Mutating a minibinder against a single-stranded DNA-binding protein

The target, a single-stranded DNA-binding protein from Actinomycetes: MRNELPLTVIGNLVDDPELRFTSAGVPVARFTVASTPRVFDRDSNAWRDGEPTFMDCSAWRQLAENLAGSVSKGSRVVVAGRLRTDRWETPEGEKRSRMVLDVDDVGASMTFATVTITRTTRPVPSRETAPDDPWATASPVRPAEAVGGAEALAGEPPF

The starting binder, 65 residues long: PDIFSMDPKDLYFYFQDNPELSEAAMKEIDERFASGEEDGDEGDKLLKIWMYVSPIYYIYKYLNQ

Predicted complex (target, then binder):
């Protein structure tokens, strides 16, 4: 059992998810979710938006590709993941930290929208399949097994 | 600063204190990705730099719209 901190964040994408690939061809998507509370404003006797909380999110592999093709700036999402805190100290002695959500799953929020679901099919090009190891040796024709199970030995990508 | 010579965590700290400079950094990062990318270790370093700088830029951009 890993002693991880599970977290669910509901909010809106501040910008389109950005999708990039490692040198081994492994997809990663970065996006930020703004979770904005509603607060009651006594002066107007109405509810208004309070200050947003920003959550920095990373998603990997097929999930990264699926979400980058599915949601965009302003989309309301439900993100489930594991919260990680990095801490460090500057050369001047200042303490710094950041929180990153290592994403396990993303769904569209249906509070204000409907969705149409399209099932993915595993991409099977007319040639060989992509390697399982994110750091495997690349080639113009992707071999079925380029390098042994680095993911099993090294775990998930660095987070 | 030369963003490609620094540790990515140091870049996060730098741009956390200077968020207005993150836009120029993101443009340079995007240009490097577009130019046909670094390979191997250099490509993965560029990716890590992007992962540390981008969240600061996106929050800054959002707050200053």

The site lies mostly on the target's strands, where charged E18, R20, R30 and D56 mix with aromatic F54 and W88. The binder's third helix covers much of it, while the first meets target W88, R96 and R98, and the second reaches R20. Nothing here is measured: the structures are predicted, and every effect on binding is a judgment from how a model rates the interface. Mutations are always in the binder, and each design is compared with the baseline, the best design up to that point.

What happens with G40->P and D41->E, at the start of the third helix?

The design ranks better and becomes the baseline. Binder G40 only grazes target S23, and D41 has no steady partner. P40 still grazes S23, and both new residues brush target A138. Such light contacts explain little. Proline may help by steadying the start of the helix, but neither mutation is tested alone.

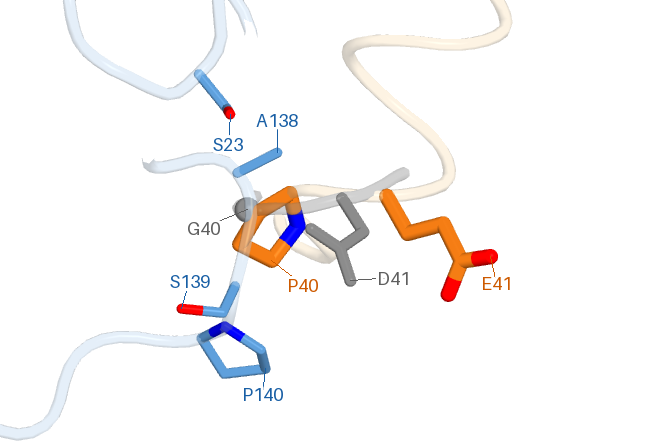
G40->P and D41->E near target S23 and A138, with old side chains gray, new ones orange and target residues blue. In every panel, a dashed line is a polar contact in that particular model; the discussion ignores those that don't recur across predictions.

How does the binder respond to Y12->E with W50->Q?

It ranks far worse, and no reliable pose emerges. In the baseline, Y12 of the first helix rests on target R98, while W50 of the third hydrogen-bonds to target E18 and lies against R20, V28 and R30. Aromatic rings offer broad surfaces to arginine side chains, which flexible polar replacements probably cannot match. Either loss could be responsible.

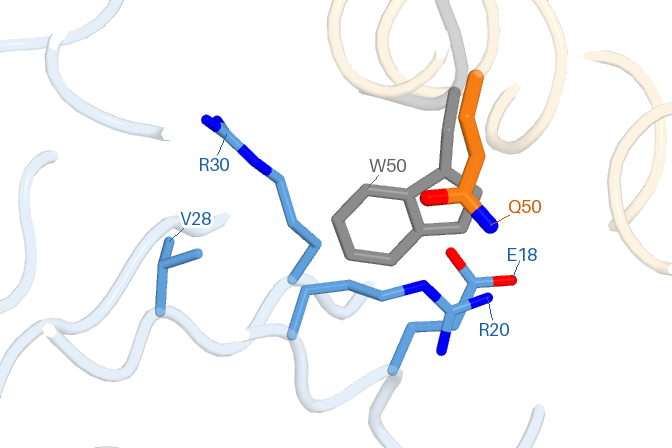
W50->Q with target E18, R20, V28 and R30.

What about K9->P in the first helix and Y58->L in the third?

The ranking stays about level, so the baseline stands. Proline leans on target W88 as lysine does. L58 keeps the tyrosine's contact with target D15 but cannot hydrogen-bond to E18, and binder I59 slips off target T32. The tyrosine's hydrogen bond appears dispensable in this combination.

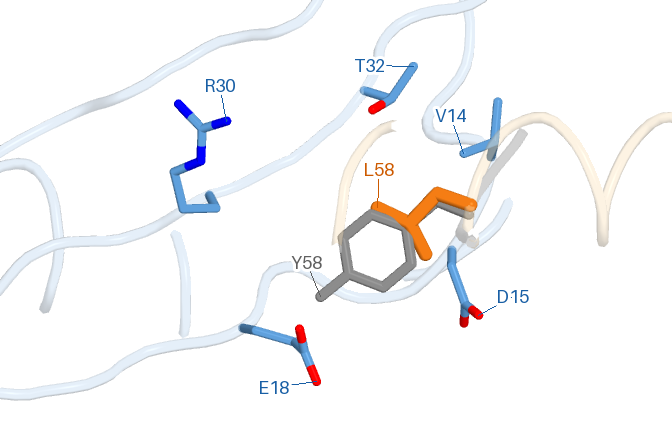
Y58->L with target V14, D15, E18, R30 and T32.

Where do E41->D, Y52->F and P55->D, all in the third helix, leave the design?

It ranks far worse, without a trustworthy placement. E41->D merely restores the starting residue. Binder Y52 rests on target R98 and hydrogen-bonds to D86, a bond phenylalanine cannot make. Binder P55 sits against target D56, so an aspartate there would bring two negative charges together. Repulsion is a plausible cause, though the mutations are not separated.

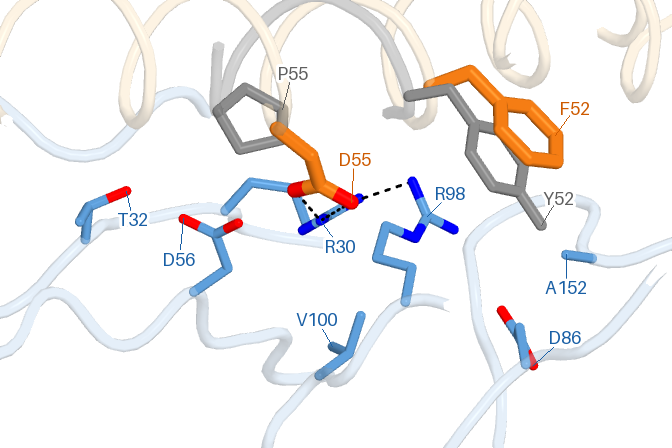
P55->D and Y52->F with target residues including D56, D86 and R98.

What does Y58->R do by itself?

This design ranks better and takes over as the baseline. The tyrosine contacts target D15 and hydrogen-bonds to E18. Arginine forms a salt bridge with E18, hydrogen-bonds to T32 and lies along V14, D15, R30 and F31. Binder D30 also no longer sits close to the like charge of E18. A long, positive side chain seems well matched to this acidic patch, and here the gain belongs to one mutation.

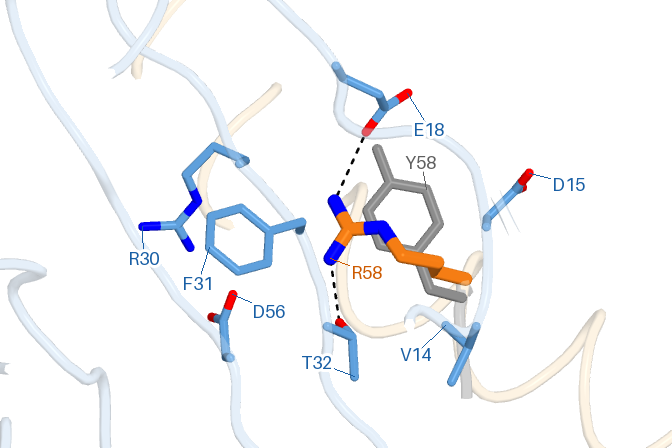
Y58->R with target residues including D15, E18 and T32.

What follows from S54->G and I59->D in the same helix?

The result ranks far worse, and the model cannot place it with confidence. Binder S54 barely reaches target E18, but I59 nestles against target T32 and F54. Aspartate would put a charge against that nonpolar ring, and glycine tends to loosen a helix. Both could contribute.

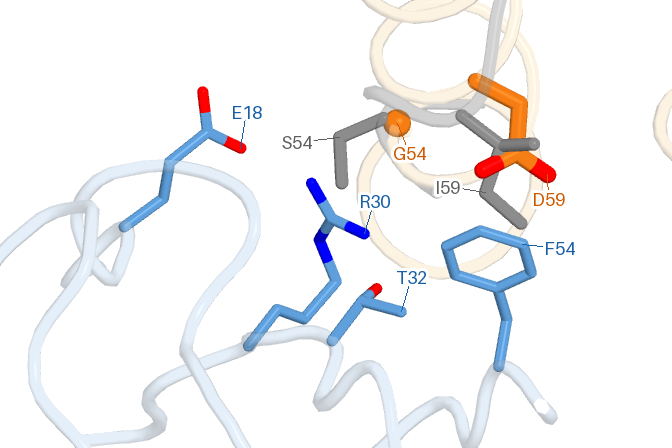
I59->D and S54->G with target E18, R30, T32 and F54.

How does the single mutation D44->Y fare?

Far worse is how it ranks. Early in the third helix, binder D44 hydrogen-bonds to both the side chain and backbone of target S23, and touches W135. The tyrosine finds no steady contact, while binder K48 loses target W135 and R58 loses V14. The short carboxylate probably anchors the helix to the S23 loop in a way a bulky ring cannot.

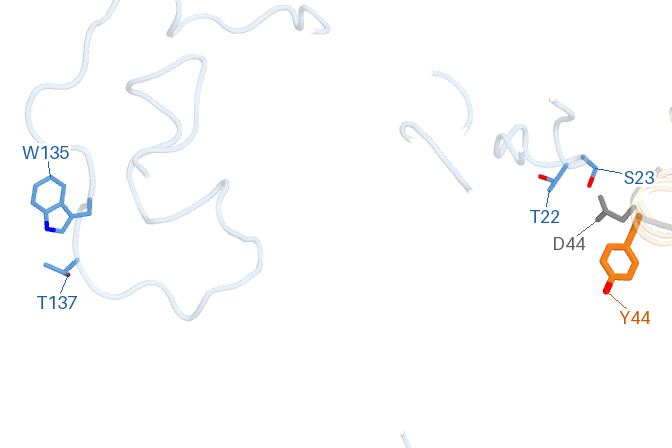
D44->Y with target T22, S23, W135 and T137.

What comes of pairing K9->R with M51->V?

The pair ranks worse. Position 9 still touches target W88. In the third helix, V51 keeps the backbone hydrogen bond to target R30 but gives up methionine's packing on R30 and W135. Binder D44 and L47 also lose packing, although S54 gains a hydrogen bond to target E18. Valine, short and less comfortable in helices, is the likelier cause.

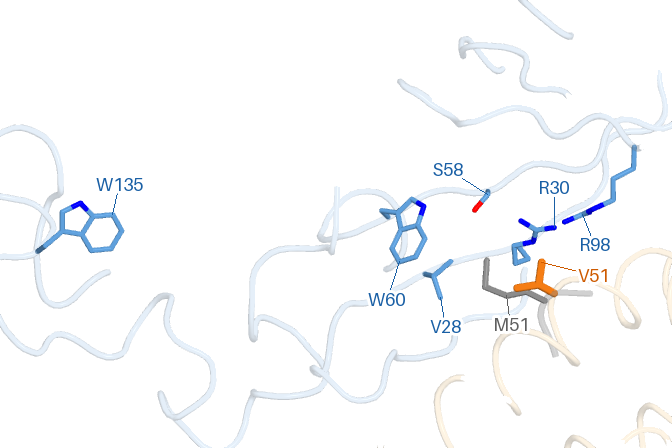
M51->V with target residues including R30 and W135.

And F13->L, M26->R and R58->H, one in each helix?

They rank about the same as the baseline, which stays. L13 keeps the phenylalanine's contact with target R96 and adds W88. R26 makes a salt bridge to target E18, which methionine only skims. H58 trades arginine's salt bridge and wider reach for hydrogen bonds to target D15 and E18, and binder S54 bonds to E18 too. Gains and losses may cancel.

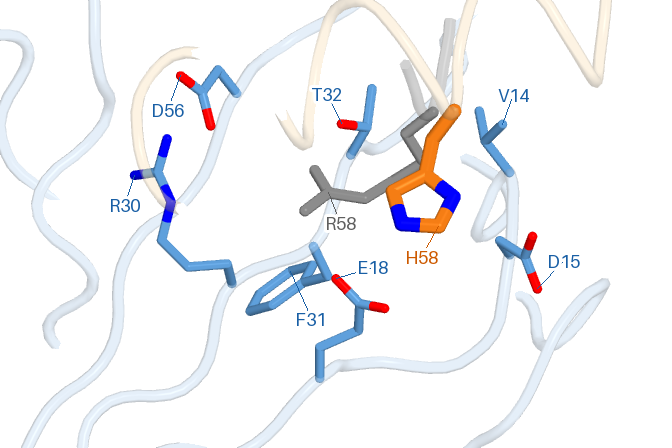
R58->H with target residues including D15, E18 and T32.

What is the effect of F13->N, D44->Y and W50->E together?

The design ranks far worse and has no dependable pose. It removes the binder's rings from target R96 and from the E18, R20 and R30 cluster, where the new glutamate could be repelled by E18. Since D44->Y is very damaging alone, the cost of the other mutations remains unclear.

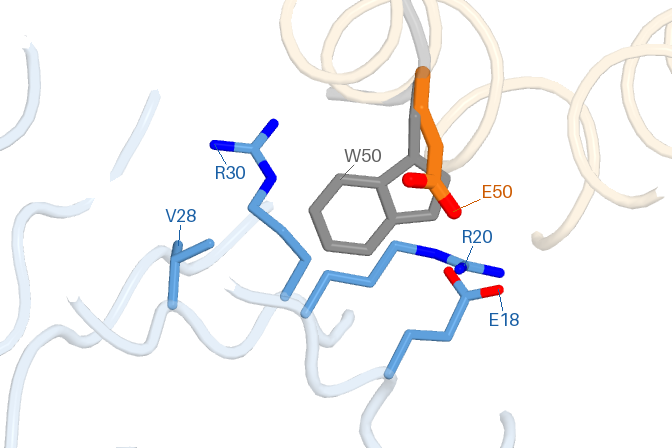
W50->E, laid onto the earlier design's pose, with target E18, R20, V28 and R30.

How do K9->L, M26->T and Y52->E turn out?

This combination ranks far worse, with no credible bound arrangement. In the baseline, K9 touches target W88, M26 hardly meets E18, and Y52 lies on R98. Positions 9 and 26 accept other residues in level-ranking designs, so suspicion falls on losing the Y52 ring, even though glutamate could in principle pair with R98.

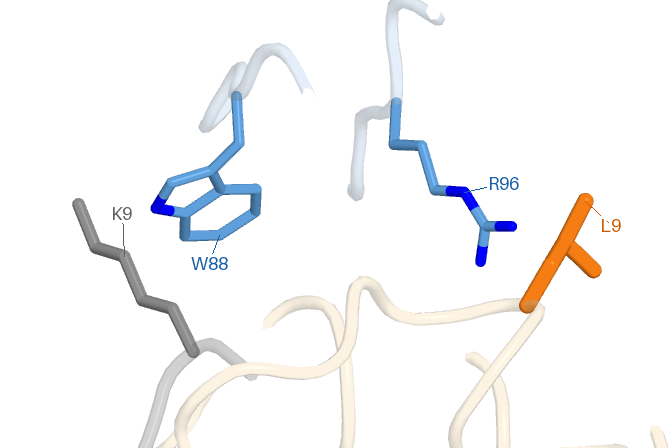
K9->L, laid onto the earlier design's pose, with target W88 and R96.

What happens with K9->D and K48->A?

The binder ranks worse. D9 still contacts target W88, but A48, in the third helix, lacks the lysine's contact with W135. Binder D44 and L47 lose W135 too, and D44 loses its packing on S23. Meanwhile binder M51 gains target V28 and W60, and Y52 hydrogen-bonds to R98. These mixed shifts do not single out a cause.

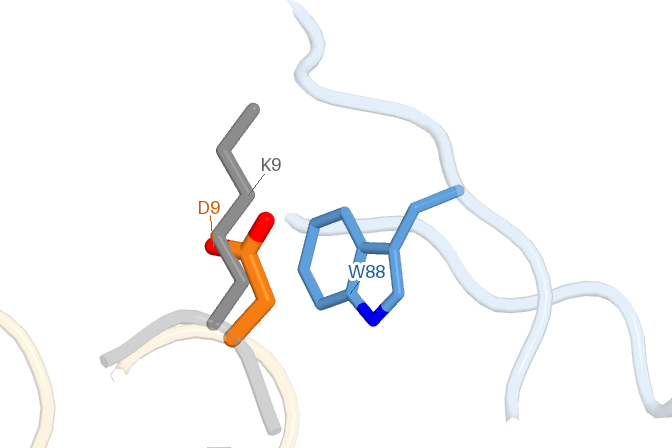
K9->D beside target W88.

What do G43->Q, L47->V and K48->Q do to the third helix?

The design ranks better and is the new baseline. Where glycine has no steady contact, Q43 hydrogen-bonds to the backbone of target F21 and rests on S23. V47 only brushes target F21, T22 and V28, in place of leucine's fuller packing on R20, T22, V28 and W135. Q48 lets go of W135, and binder D30 again lies near target E18. The new backbone bond may outweigh these losses, though its share is not isolated, and W135 seems inessential.

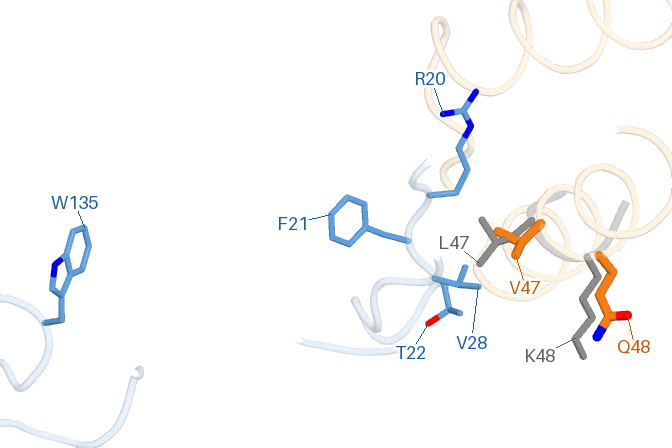
L47->V and K48->Q with target R20, F21, T22, V28 and W135.

What about K9->R with the loop mutation D39->S?

The ranking hardly moves, and neither is kept. Arginine meets target W88 as lysine does, and position 39 has no steady partner either way. Binder Q65 gains a hydrogen bond to target K73 without apparent benefit. This tolerance of R9 points to M51->V as the cause of the earlier drop.

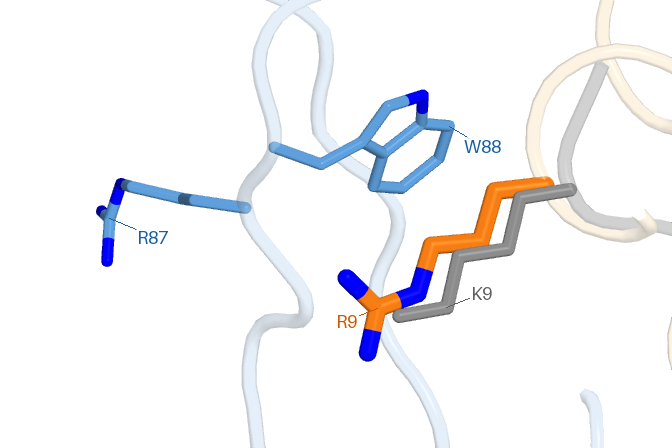
K9->R with target R87 and W88.

What if K9->R comes with F13->Y instead?

It ranks about even, leaving the baseline in place. Y13 keeps the ring's contacts with target W88 and R96 and adds a hydrogen bond to E94, while R9 only grazes W88. Binder Q65 again reaches target K73. Exposed hydrogen bonds may add little because water competes for them.

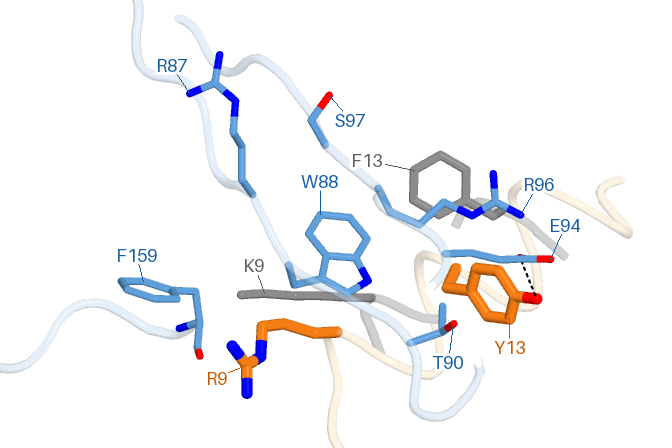
F13->Y and K9->R with target residues including W88, E94 and R96.

How does D30->N, in the second helix, compare?

It ranks about the same and is not carried forward. Binder D30 forms a salt bridge with target R20 but sits near negative E18. Asparagine removes that repulsion and keeps only a hydrogen bond to R20, plausibly an even trade. Binder W50 also loses its hydrogen bond to target E18, and Q65 gains one to K73.

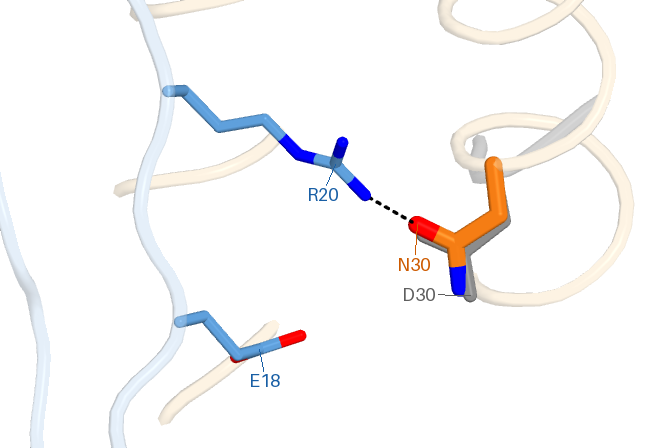
D30->N with target E18 and R20.

The best design overall carries G40->P, D41->E, G43->Q, L47->V, K48->Q and Y58->R. It ranks far better than the start, and its interface is predicted with confidence.

Its sequence: PDIFSMDPKDLYFYFQDNPELSEAAMKEIDERFASGEEDPEEQDKLVQIWMYVSPIYRIYKYLNQ

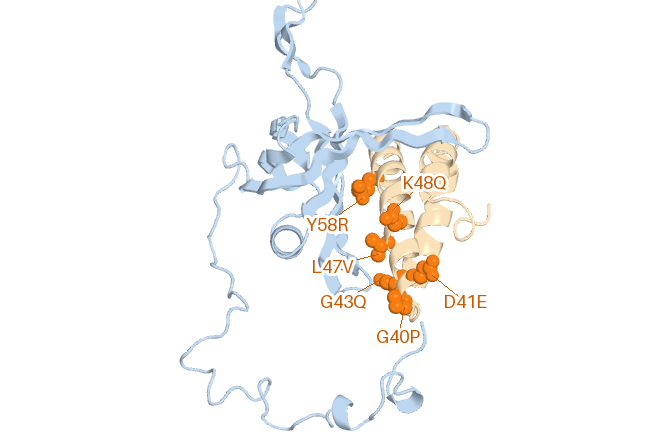
The final complex, with the target pale blue, the binder pale orange and side chains that differ from the start as orange spheres.

What does this target want from a binder?

The predictions most clearly favor a short hydrogen-bonding aspartate at binder position 44 for target S23, and a long, positive arginine at 58 for the acidic patch of D15, E18 and D56. Grouped mutations suggest glutamine at 43 for the target's F21 backbone, methionine at 51 against R30, and aromatic rings at 12, 50 and 52 against the target's arginines. Binder I59, Y62 and L63 supply nonpolar cover for target F54, and phenylalanine, leucine or tyrosine at 13 can meet W88 and R96. Positions 9, 30 and 39 appear more forgiving.

The predictions argue against a bulky ring at 44 and, less certainly, against valine at 51, stripping away the aromatic rings, or placing acidic residues at 50, 55 or 59, beside the target's own acids or its F54 ring.